The starting design is an antibody Fv set against the ABC-2 type transport system ATP-binding protein from Anaerobranca. Its heavy-chain loops cover a hydrophobic patch formed by a target helix and the loop before it, while its light-chain loops meet the charged residues alongside.

Target: MNKILDISNLKFSYNKDKEIFSNFSLSIKEREKIFLNGPNGSGKTTLFKIMTNIIENDSLTYNLYFKGKNCNFNQIKKSFIYIPDKTYLLEPISGYKNIEFFKLLWKEDDNYYKIVYNLCEAFNLENSLKELVENFSLGMKQKLFLATLLARKGDVILLDEPYNNLDASSREFLTNYLIKERKEAFILASHTLPENISFDKIINL

Starting design: VH: QVQLVQSGAEVKKPGESVKVSCKASGYNFIRSMTHWVRQAPGQGLEWMGWIVPLYNKPQYNEKFKGRVTITADKSTSTAYMELSSLRSEDTAVYYCARLDDLTAYWGQGTTVTVSS VL: DIQMTQSPSSLSASVGDRVTITCKASQNVKDWLAWYQQKPGKAPKLLISSFGKLQSGVPSRFSGSGSGTDFTLTISSLQPEDFATYFCQQQYSYPYTFGQGTKVEIK

The two are predicted to dock like this:
């Protein structure tokens, strides 16, 4: 398996004297399954925000290679499929219109709809998509947001607490989907560790 | 109560621009779609585009060929539509609206008259 | 663009009449079709949203039917306040086009 991403010497702090990363390094190979381990506040979400270029300030320094090319996170941010720990849905419109909005936002082709609707069906959401998202349960919001994000094109999936608010059947589906249906490398940060994932690498923060 | 209050009537000459404002209240403006629709005298309704302030990403009807600019100011809950290079056929009532697939709330309309 | 064609463009009717207005889409819009009522000098009022849902406060004499390309608005017993222009709108894909309108007049 070929190395696709190599971060070295990553240094970052939010404030003076509160360094989150002093000398962090990470390599990712194609199809690699990575668990990001650490207590709350150890920098798991911070790392994902750095990688997706949500965080960019003067304290952030690093060396980055992506597919053999020296670059920065701003240049490759579209290569990440980022599942954040909160949902960012449009609540006073339907599930269907959220899907249309995200398709347009990500500039995806019409195959995006096929993937999203298949995931919604697997999550048992298909009969709820006509309803306003503001009336969805937290679990329904999580399922819809997962479906809209996982249908994006990308090279690496970053999952921050993706199992939150999911019932047992949906957690099982998501786990099997990531292992059996997806070819992208992924990094998972989760308090609820699924039994059926054999990780290739564990990163301790 | 859901309200959309638009700026007043405008009289313009061909080639000029117009910017119509739409102040929203009584709902989550930031996480909603704001649509712009126009109606020429005695004519039907024409969809111009929409914006979601949360993402600050407008979508346009290509008929307007980059003449329309739709923006939002999250701090004032106000959407704007600017139409440039005005022509006499742009004479219309311009509406902002919250057009969900399940509900609709319309501004009062802004008459724009383009005459030489 | 998806073209929306209404029939008829106008009609005359008496109070109590059953009125039927049709809307044809140039391509399949599934059930993403809304109906509006507009009186002179006023913004349109939503009667029936996408998925055929009658809006709160709209009398039950209004109903929508159809899917795909062929849609119908029915007023089962016309009342004096129903004399207006009616528009359909597809909300399936942008630009979200409107029909040209149907004017309902007093006979």
């Amino acid at each position: 398996m070929n190395k696709i991403l190599d971060i070295s010497n990553l240094k970052f702090s939010y404030n003076k004297d509160k360094e989150i990363f002093s000398n962090f390094s990470l390599s990712i190979k194609e199809r690699e399954k990575i668990f990001l381990n650490g207590p709350n506040g150890s920098g798991k979400t911070t790392l994902f925000k750095i990688m997706t270029n949500i965080i960019e300030n003067d304290s952030l320094t690093y060396n980055l290679y992506f597919k053999g090319k020296n670059c920065n996170f701003n240049q490759i941010k579209k290569s990440f499929i980022y599942i954040p720990d909160k949902t960012y849905l449009l609540e006073p419109i339907s599930g269907y219109k959220n899907i249309e909005f995200f398709k347009l936002l990500w500039k995806e082709d019409d195959n995006y709809y096929k993937i999203v609707y298949n995931l919604c069906e697997a999550f048992n959401l298909e009969n709820s998509l006509k309803e306003l998202v503001e009336n969805f349960s937290l679990g329904m919001k999580q399922k819809l947001f997962l479906a809209t994000l996982l249908a994006r094109k990308g090279d690496v999936i970053l999952l921050d607490e993706p199992y939150n608010n999911l019932d047992a059947s949906s957690r099982e589906f998501l786990t099997n989907y990531l292992i059996k249906e997806r070819k992208e490398a992924f990094i998972l940060a989760s308090h609820t560790l699924p039994e059926n994932i054999s990780f290739d690498k564990i990163i301790n923060l | 109560q859901v309200q959309l209050v638009q700026s007043g009537a405008e009289v313009k000459k061909p080639g000029e621009s117009v910017k119509v404002s739409c102040k929203a209240s009584g709902y989550n403006f930031i996480r909603s779609m704001t649509h712009w629709v126009r109606q020429a005298p005695g004519q039907g309704l024409e969809w111009m585009g929409w914006i979601v302030p949360l993402y600050n990403k407008p979508q346009y009807n290509e008929k307007f060929k980059g003449r329309v600019t739709i923006t939002a100011d999250k701090s004032t809950s106000t959407a704007y539509m600017e139409l440039s290079s005005l022509r006499s056929e742009d004479t219309a009532v311009y509406y902002c609206a919250r057009l969900d697939d399940l509900t609709a709330y319309w501004g009062q309309g802004t008459t724009v008259t383009v005459s030489s | 663009d998806i073209q929306m064609t209404q029939s008829p463009s106008s009609l005359s009717a008496s109070v109590g009449d059953r009125v039927t207005i049709t809307c044809k889409a140039s391509q399949n819009v599934k059930d993403w079709l809304a109906w509006y009522q507009q009186k002179p000098g006023k913004a349109p009022k939503l009667l029936i949203s996408s998925f055929g849902k009658l809006q709160s406060g709209v009398p039950s004499r209004f109903s929508g039917s159809g899917s795909g390309t062929d849609f119908t608005l029915t007023i089962s017993s016309l009342q004096p306040e129903d004399f207006a222009t009616y528009f359909c709108q597809q909300q399936y894909s942008y630009p979200y086009t409107f029909g040209q309108g149907t004017k309902v007049e007093i006979k």

Structures and outcomes alike come from computation, with nothing measured in a lab. Numbering is sequential along each chain, and antibody residues are marked heavy-chain or light-chain.

What happens with heavy-chain M33E, where the methionine rests against target I93? The design ranks far worse, and the model cannot place it with confidence. A carboxylate probably pays dearly for shedding water beside a hydrophobic side chain.

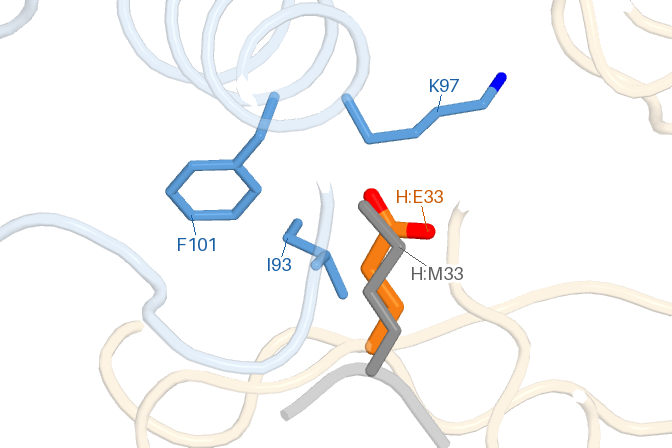
Heavy-chain M33E, laid onto the earlier pose near target I93, K97 and F101, with the old side chain gray, the new one orange and target residues blue. Dashes in these pictures mark polar contacts in a single prediction; a bond that most other predictions lack is treated as absent in the text.

Heavy-chain Y55 hydrogen-bonds to the backbone of target Y88 and lies against L90, F101, F102 and L105, so how does Y55W fare? It is a far poorer predicted binder. No reliable pose emerges, but tryptophan may be too bulky here, and it lacks tyrosine's hydroxyl.

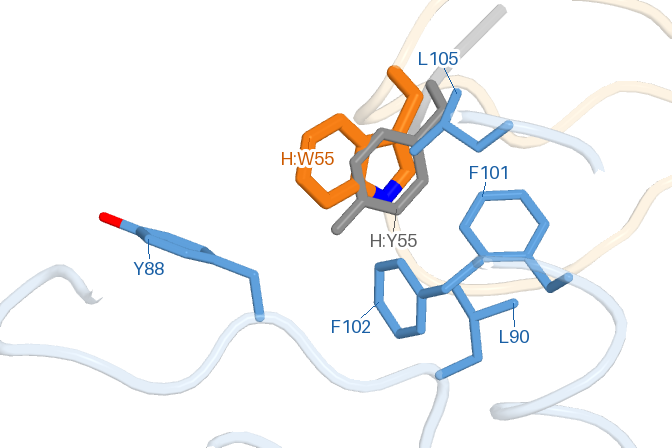
Heavy-chain Y55W among target Y88, L90, F101, F102 and L105.

What of light-chain Y96F, at a tyrosine that touches and hydrogen-bonds to target E100? This replacement is predicted to weaken binding sharply, leaving the pose uncertain. Only the hydroxyl is removed, which suggests that the glutamate needs a polar partner.

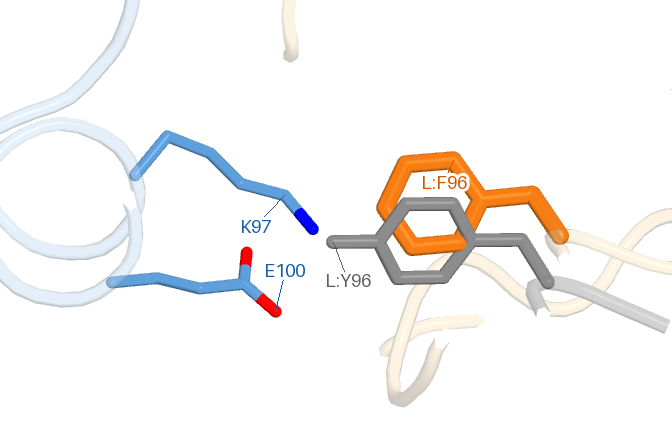
Light-chain Y96F with target K97 and E100.

How does heavy-chain S32M/Y55E do, given that the serine grazes target P92 and the tyrosine sits among L90, F101, F102 and L105? The pair ranks far worse and yields no dependable pose. A charge in that greasy pocket is a plausible cause, though the methionine may share the blame.

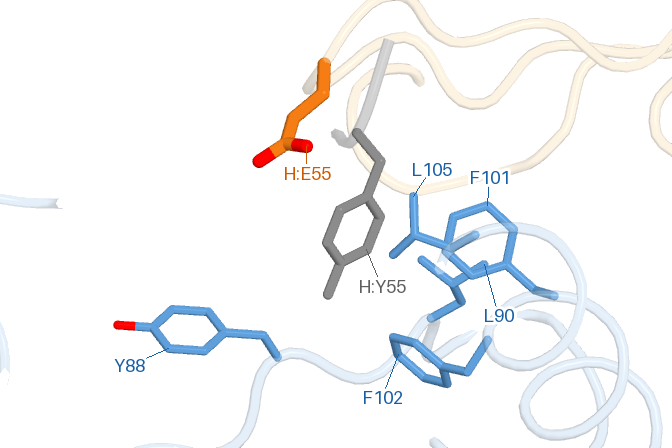
Heavy-chain Y55E, laid onto the earlier pose among target Y88, L90, F101, F102 and L105.

Heavy-chain K57 leans on target L105, and light-chain Y94 on target L104, so what follows from K57F/Y94I? The pair is predicted to boost binding greatly and becomes the running best. The phenylalanine reaches target F101, L104 and L105, the isoleucine keeps L104, and heavy-chain D101 gains a salt bridge to target K97. A ring likely suits this hydrophobic helix face better than lysine, but the trial cannot apportion credit.

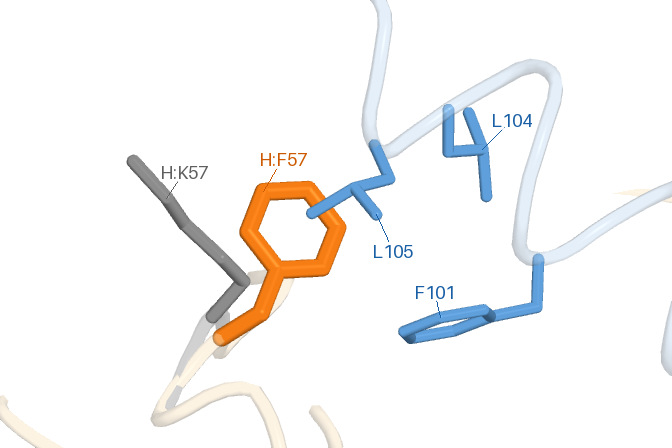
Heavy-chain K57F beside target F101, L104 and L105.

What about heavy-chain S32R with light-chain F51A, where the serine brushes target P92 and the phenylalanine lies along target K130? The result ranks far below the running best, with no trustworthy pose. The arginine might crowd the interface, or the alanine might leave a gap.

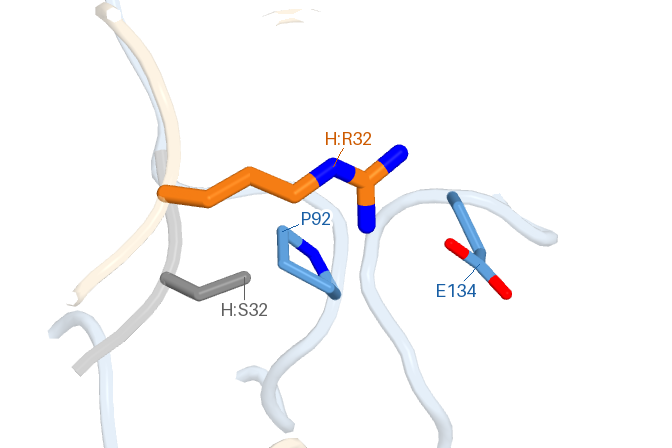
Heavy-chain S32R with target P92 and E134.

Heavy-chain R98 only skims target P92, as light-chain Y92 does target E100, so where does R98S/Y92R land? It ranks about level, and the running best stays. The serine makes no lasting target contact, and the new arginine hardly reaches E100. Nearby contacts are both gained and lost, and both positions seem peripheral.

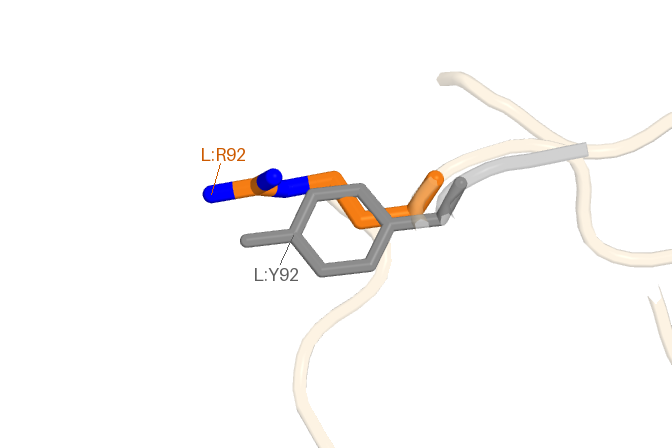
Light-chain Y92R, with no target residue close enough to be drawn.

What does light-chain I94W do, at the isoleucine resting on target L104? It gives a better predicted binder and is carried forward. The tryptophan keeps L104 and hydrogen-bonds through its backbone to target E100, while heavy-chain R31 gains bonds to target T87 and E91. The broad ring may cover the helix more fully and settle the whole Fv a little differently.

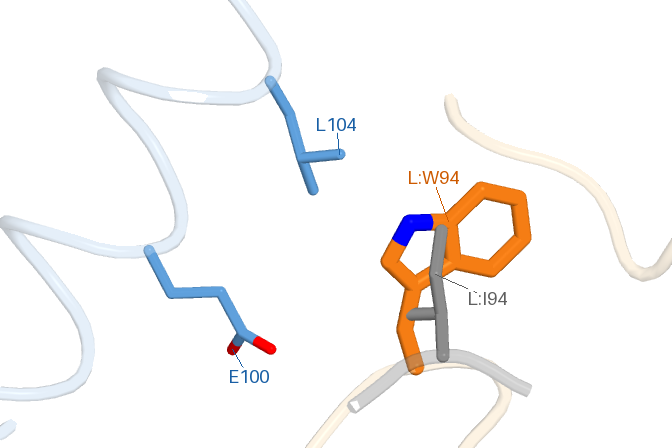
Light-chain I94W beside target E100 and L104.

Heavy-chain Y55 still bonds to the target's Y88 backbone, and heavy-chain D100 lightly touches target P92 and I93, so what comes of Y55F/D100E? The pair ranks worse than the running best. The glutamate sits more firmly against P92 and I93, and the phenylalanine keeps target F101, F102 and L105 but loses the hydrogen bond. That loss may be the cost, though neither replacement is tested alone.

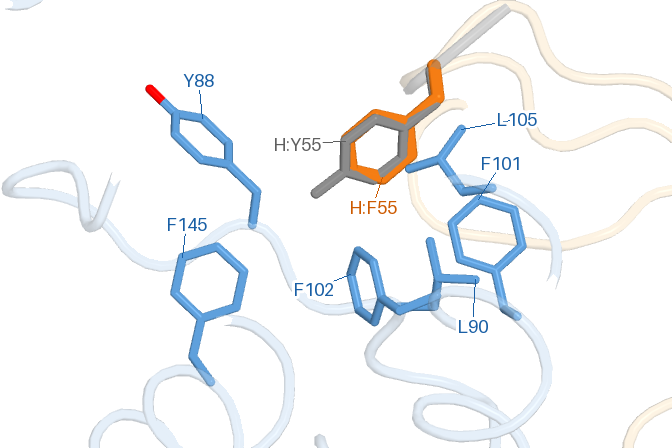
Heavy-chain Y55F among target Y88, L90, F101, F102, L105 and F145.

How does heavy-chain R31E turn out, when the arginine hydrogen-bonds to the backbone of target T87, L89 and E91 and forms a salt bridge with E91? It is predicted to diminish binding greatly. The glutamate manages only a hydrogen bond to the E91 backbone and contact with target P92. Its side chain cannot donate to backbone carbonyls and probably repels E91.

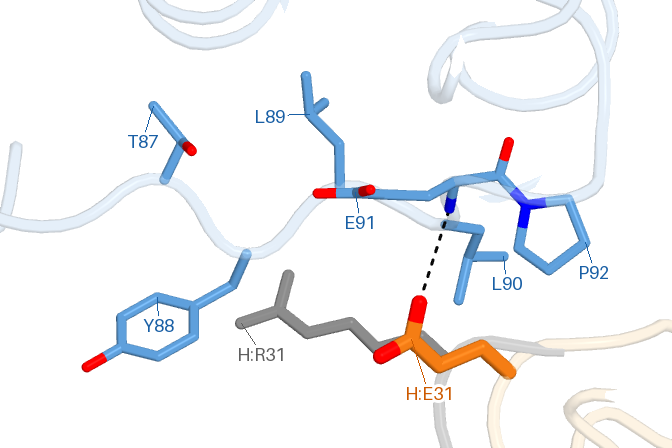
Heavy-chain R31E along the target loop from T87 to P92.

And heavy-chain F57Y, at the ring covering target F101, L104 and L105? Predicted binding is essentially unchanged, so phenylalanine stays. Tyrosine keeps those contacts and adds a hydrogen bond to the L104 backbone, which perhaps only repays the cost of taking its hydroxyl out of water.

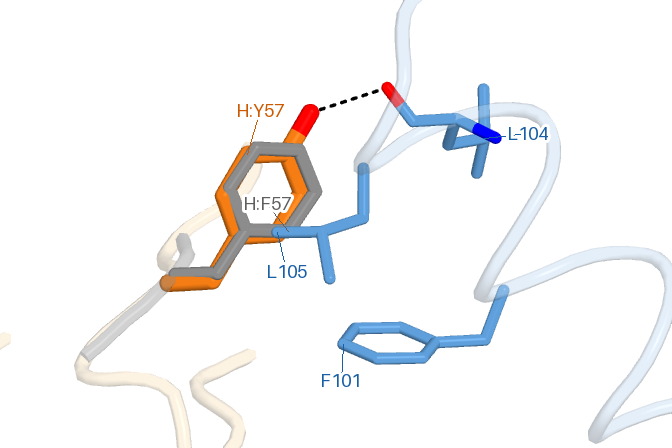
Heavy-chain F57Y beside target F101, L104 and L105.

Neither heavy-chain P58 nor light-chain K53 touches the target consistently, so what is the effect of P58T/K53R? The pair is predicted to strengthen binding and becomes the running best. The arginine forms a salt bridge with target E131, which heavy-chain L102 now touches too, although light-chain W94 loses its backbone bond. Arginine's reach may explain the gain, but the threonine, still out of contact, could help by altering its loop.

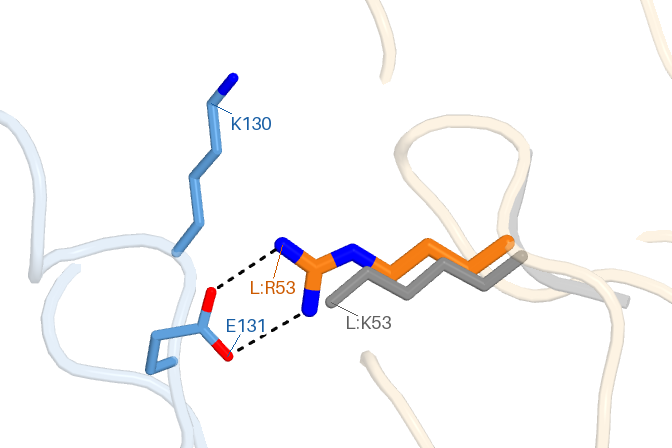
Light-chain K53R with target K130 and E131.

What happens with heavy-chain L102F, where the leucine nestles against target E131 and L132? It is a poorer predicted binder. Phenylalanine keeps only L132, while heavy-chain D100 loses target I93 and light-chain F51 loses target K130. The larger, stiffer side chain may nudge its neighbors away.

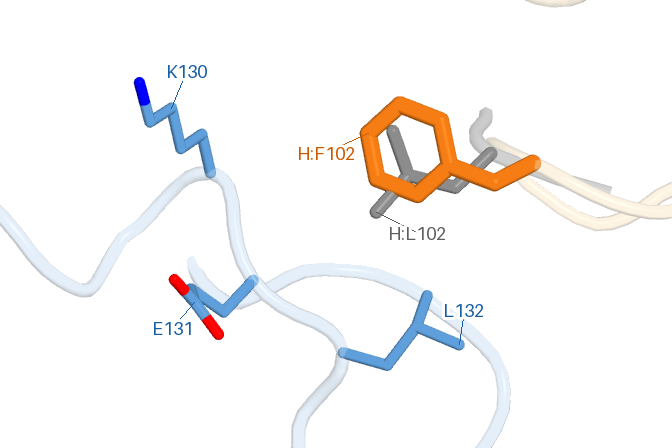
Heavy-chain L102F near target K130, E131 and L132.

Heavy-chain F57 spans target F101, L104 and L105, and light-chain W94 meets target E100 and L104, so how does F57I/W94F compare? It ranks far worse. The isoleucine misses L104, the new phenylalanine keeps both contacts, and heavy-chain R31 loses its salt bridge to target E91. Smaller side chains probably cover the helix less well, though their separate effects are unknown.

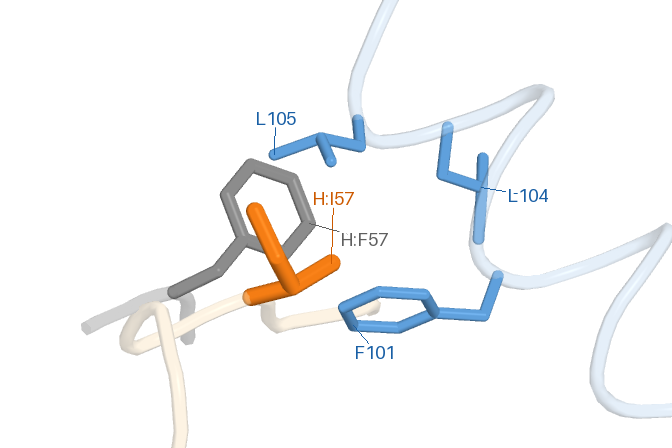
Heavy-chain F57I beside target F101, L104 and L105.

The overall best carries heavy-chain K57F/P58T and light-chain K53R/Y94W. It has a confidently modelled interface and is a far better predicted binder than the start.

Final design: VH: QVQLVQSGAEVKKPGESVKVSCKASGYNFIRSMTHWVRQAPGQGLEWMGWIVPLYNFTQYNEKFKGRVTITADKSTSTAYMELSSLRSEDTAVYYCARLDDLTAYWGQGTTVTVSS VL: DIQMTQSPSSLSASVGDRVTITCKASQNVKDWLAWYQQKPGKAPKLLISSFGRLQSGVPSRFSGSGSGTDFTLTISSLQPEDFATYFCQQQYSWPYTFGQGTKVEIK

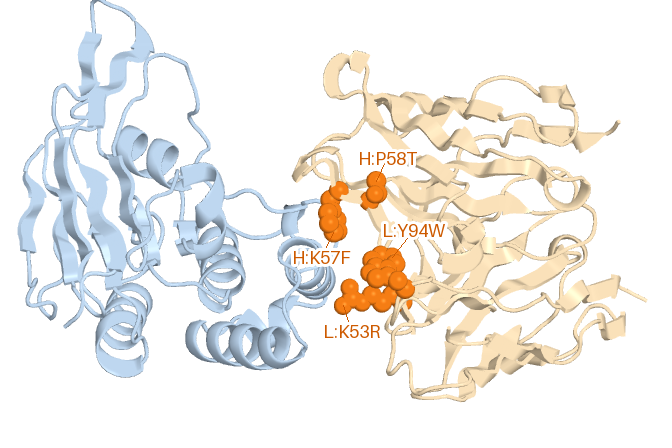
The whole final complex, target pale blue and binder pale orange, with side chains that differ from the start as orange spheres.

What, then, does this target want? The predictions favor broad aromatic cover over its F101, L104 and L105, with phenylalanine or tyrosine at heavy-chain 57 and tryptophan at light-chain 94. They favor keeping methionine at heavy-chain 33 on the hydrophobic patch and leucine at heavy-chain 102 against target L132.

Around that core, they favor specific polar partners: tyrosine at heavy-chain 55 for the target's Y88 backbone, tyrosine at light-chain 96 for target E100, arginine at heavy-chain 31 for target E91 and the nearby backbone, and probably arginine at light-chain 53 for target E131. They argue against acidic side chains on the hydrophobic patch or facing E91, against removing those tyrosine hydroxyls, and against extra bulk at heavy-chain 55 or 102.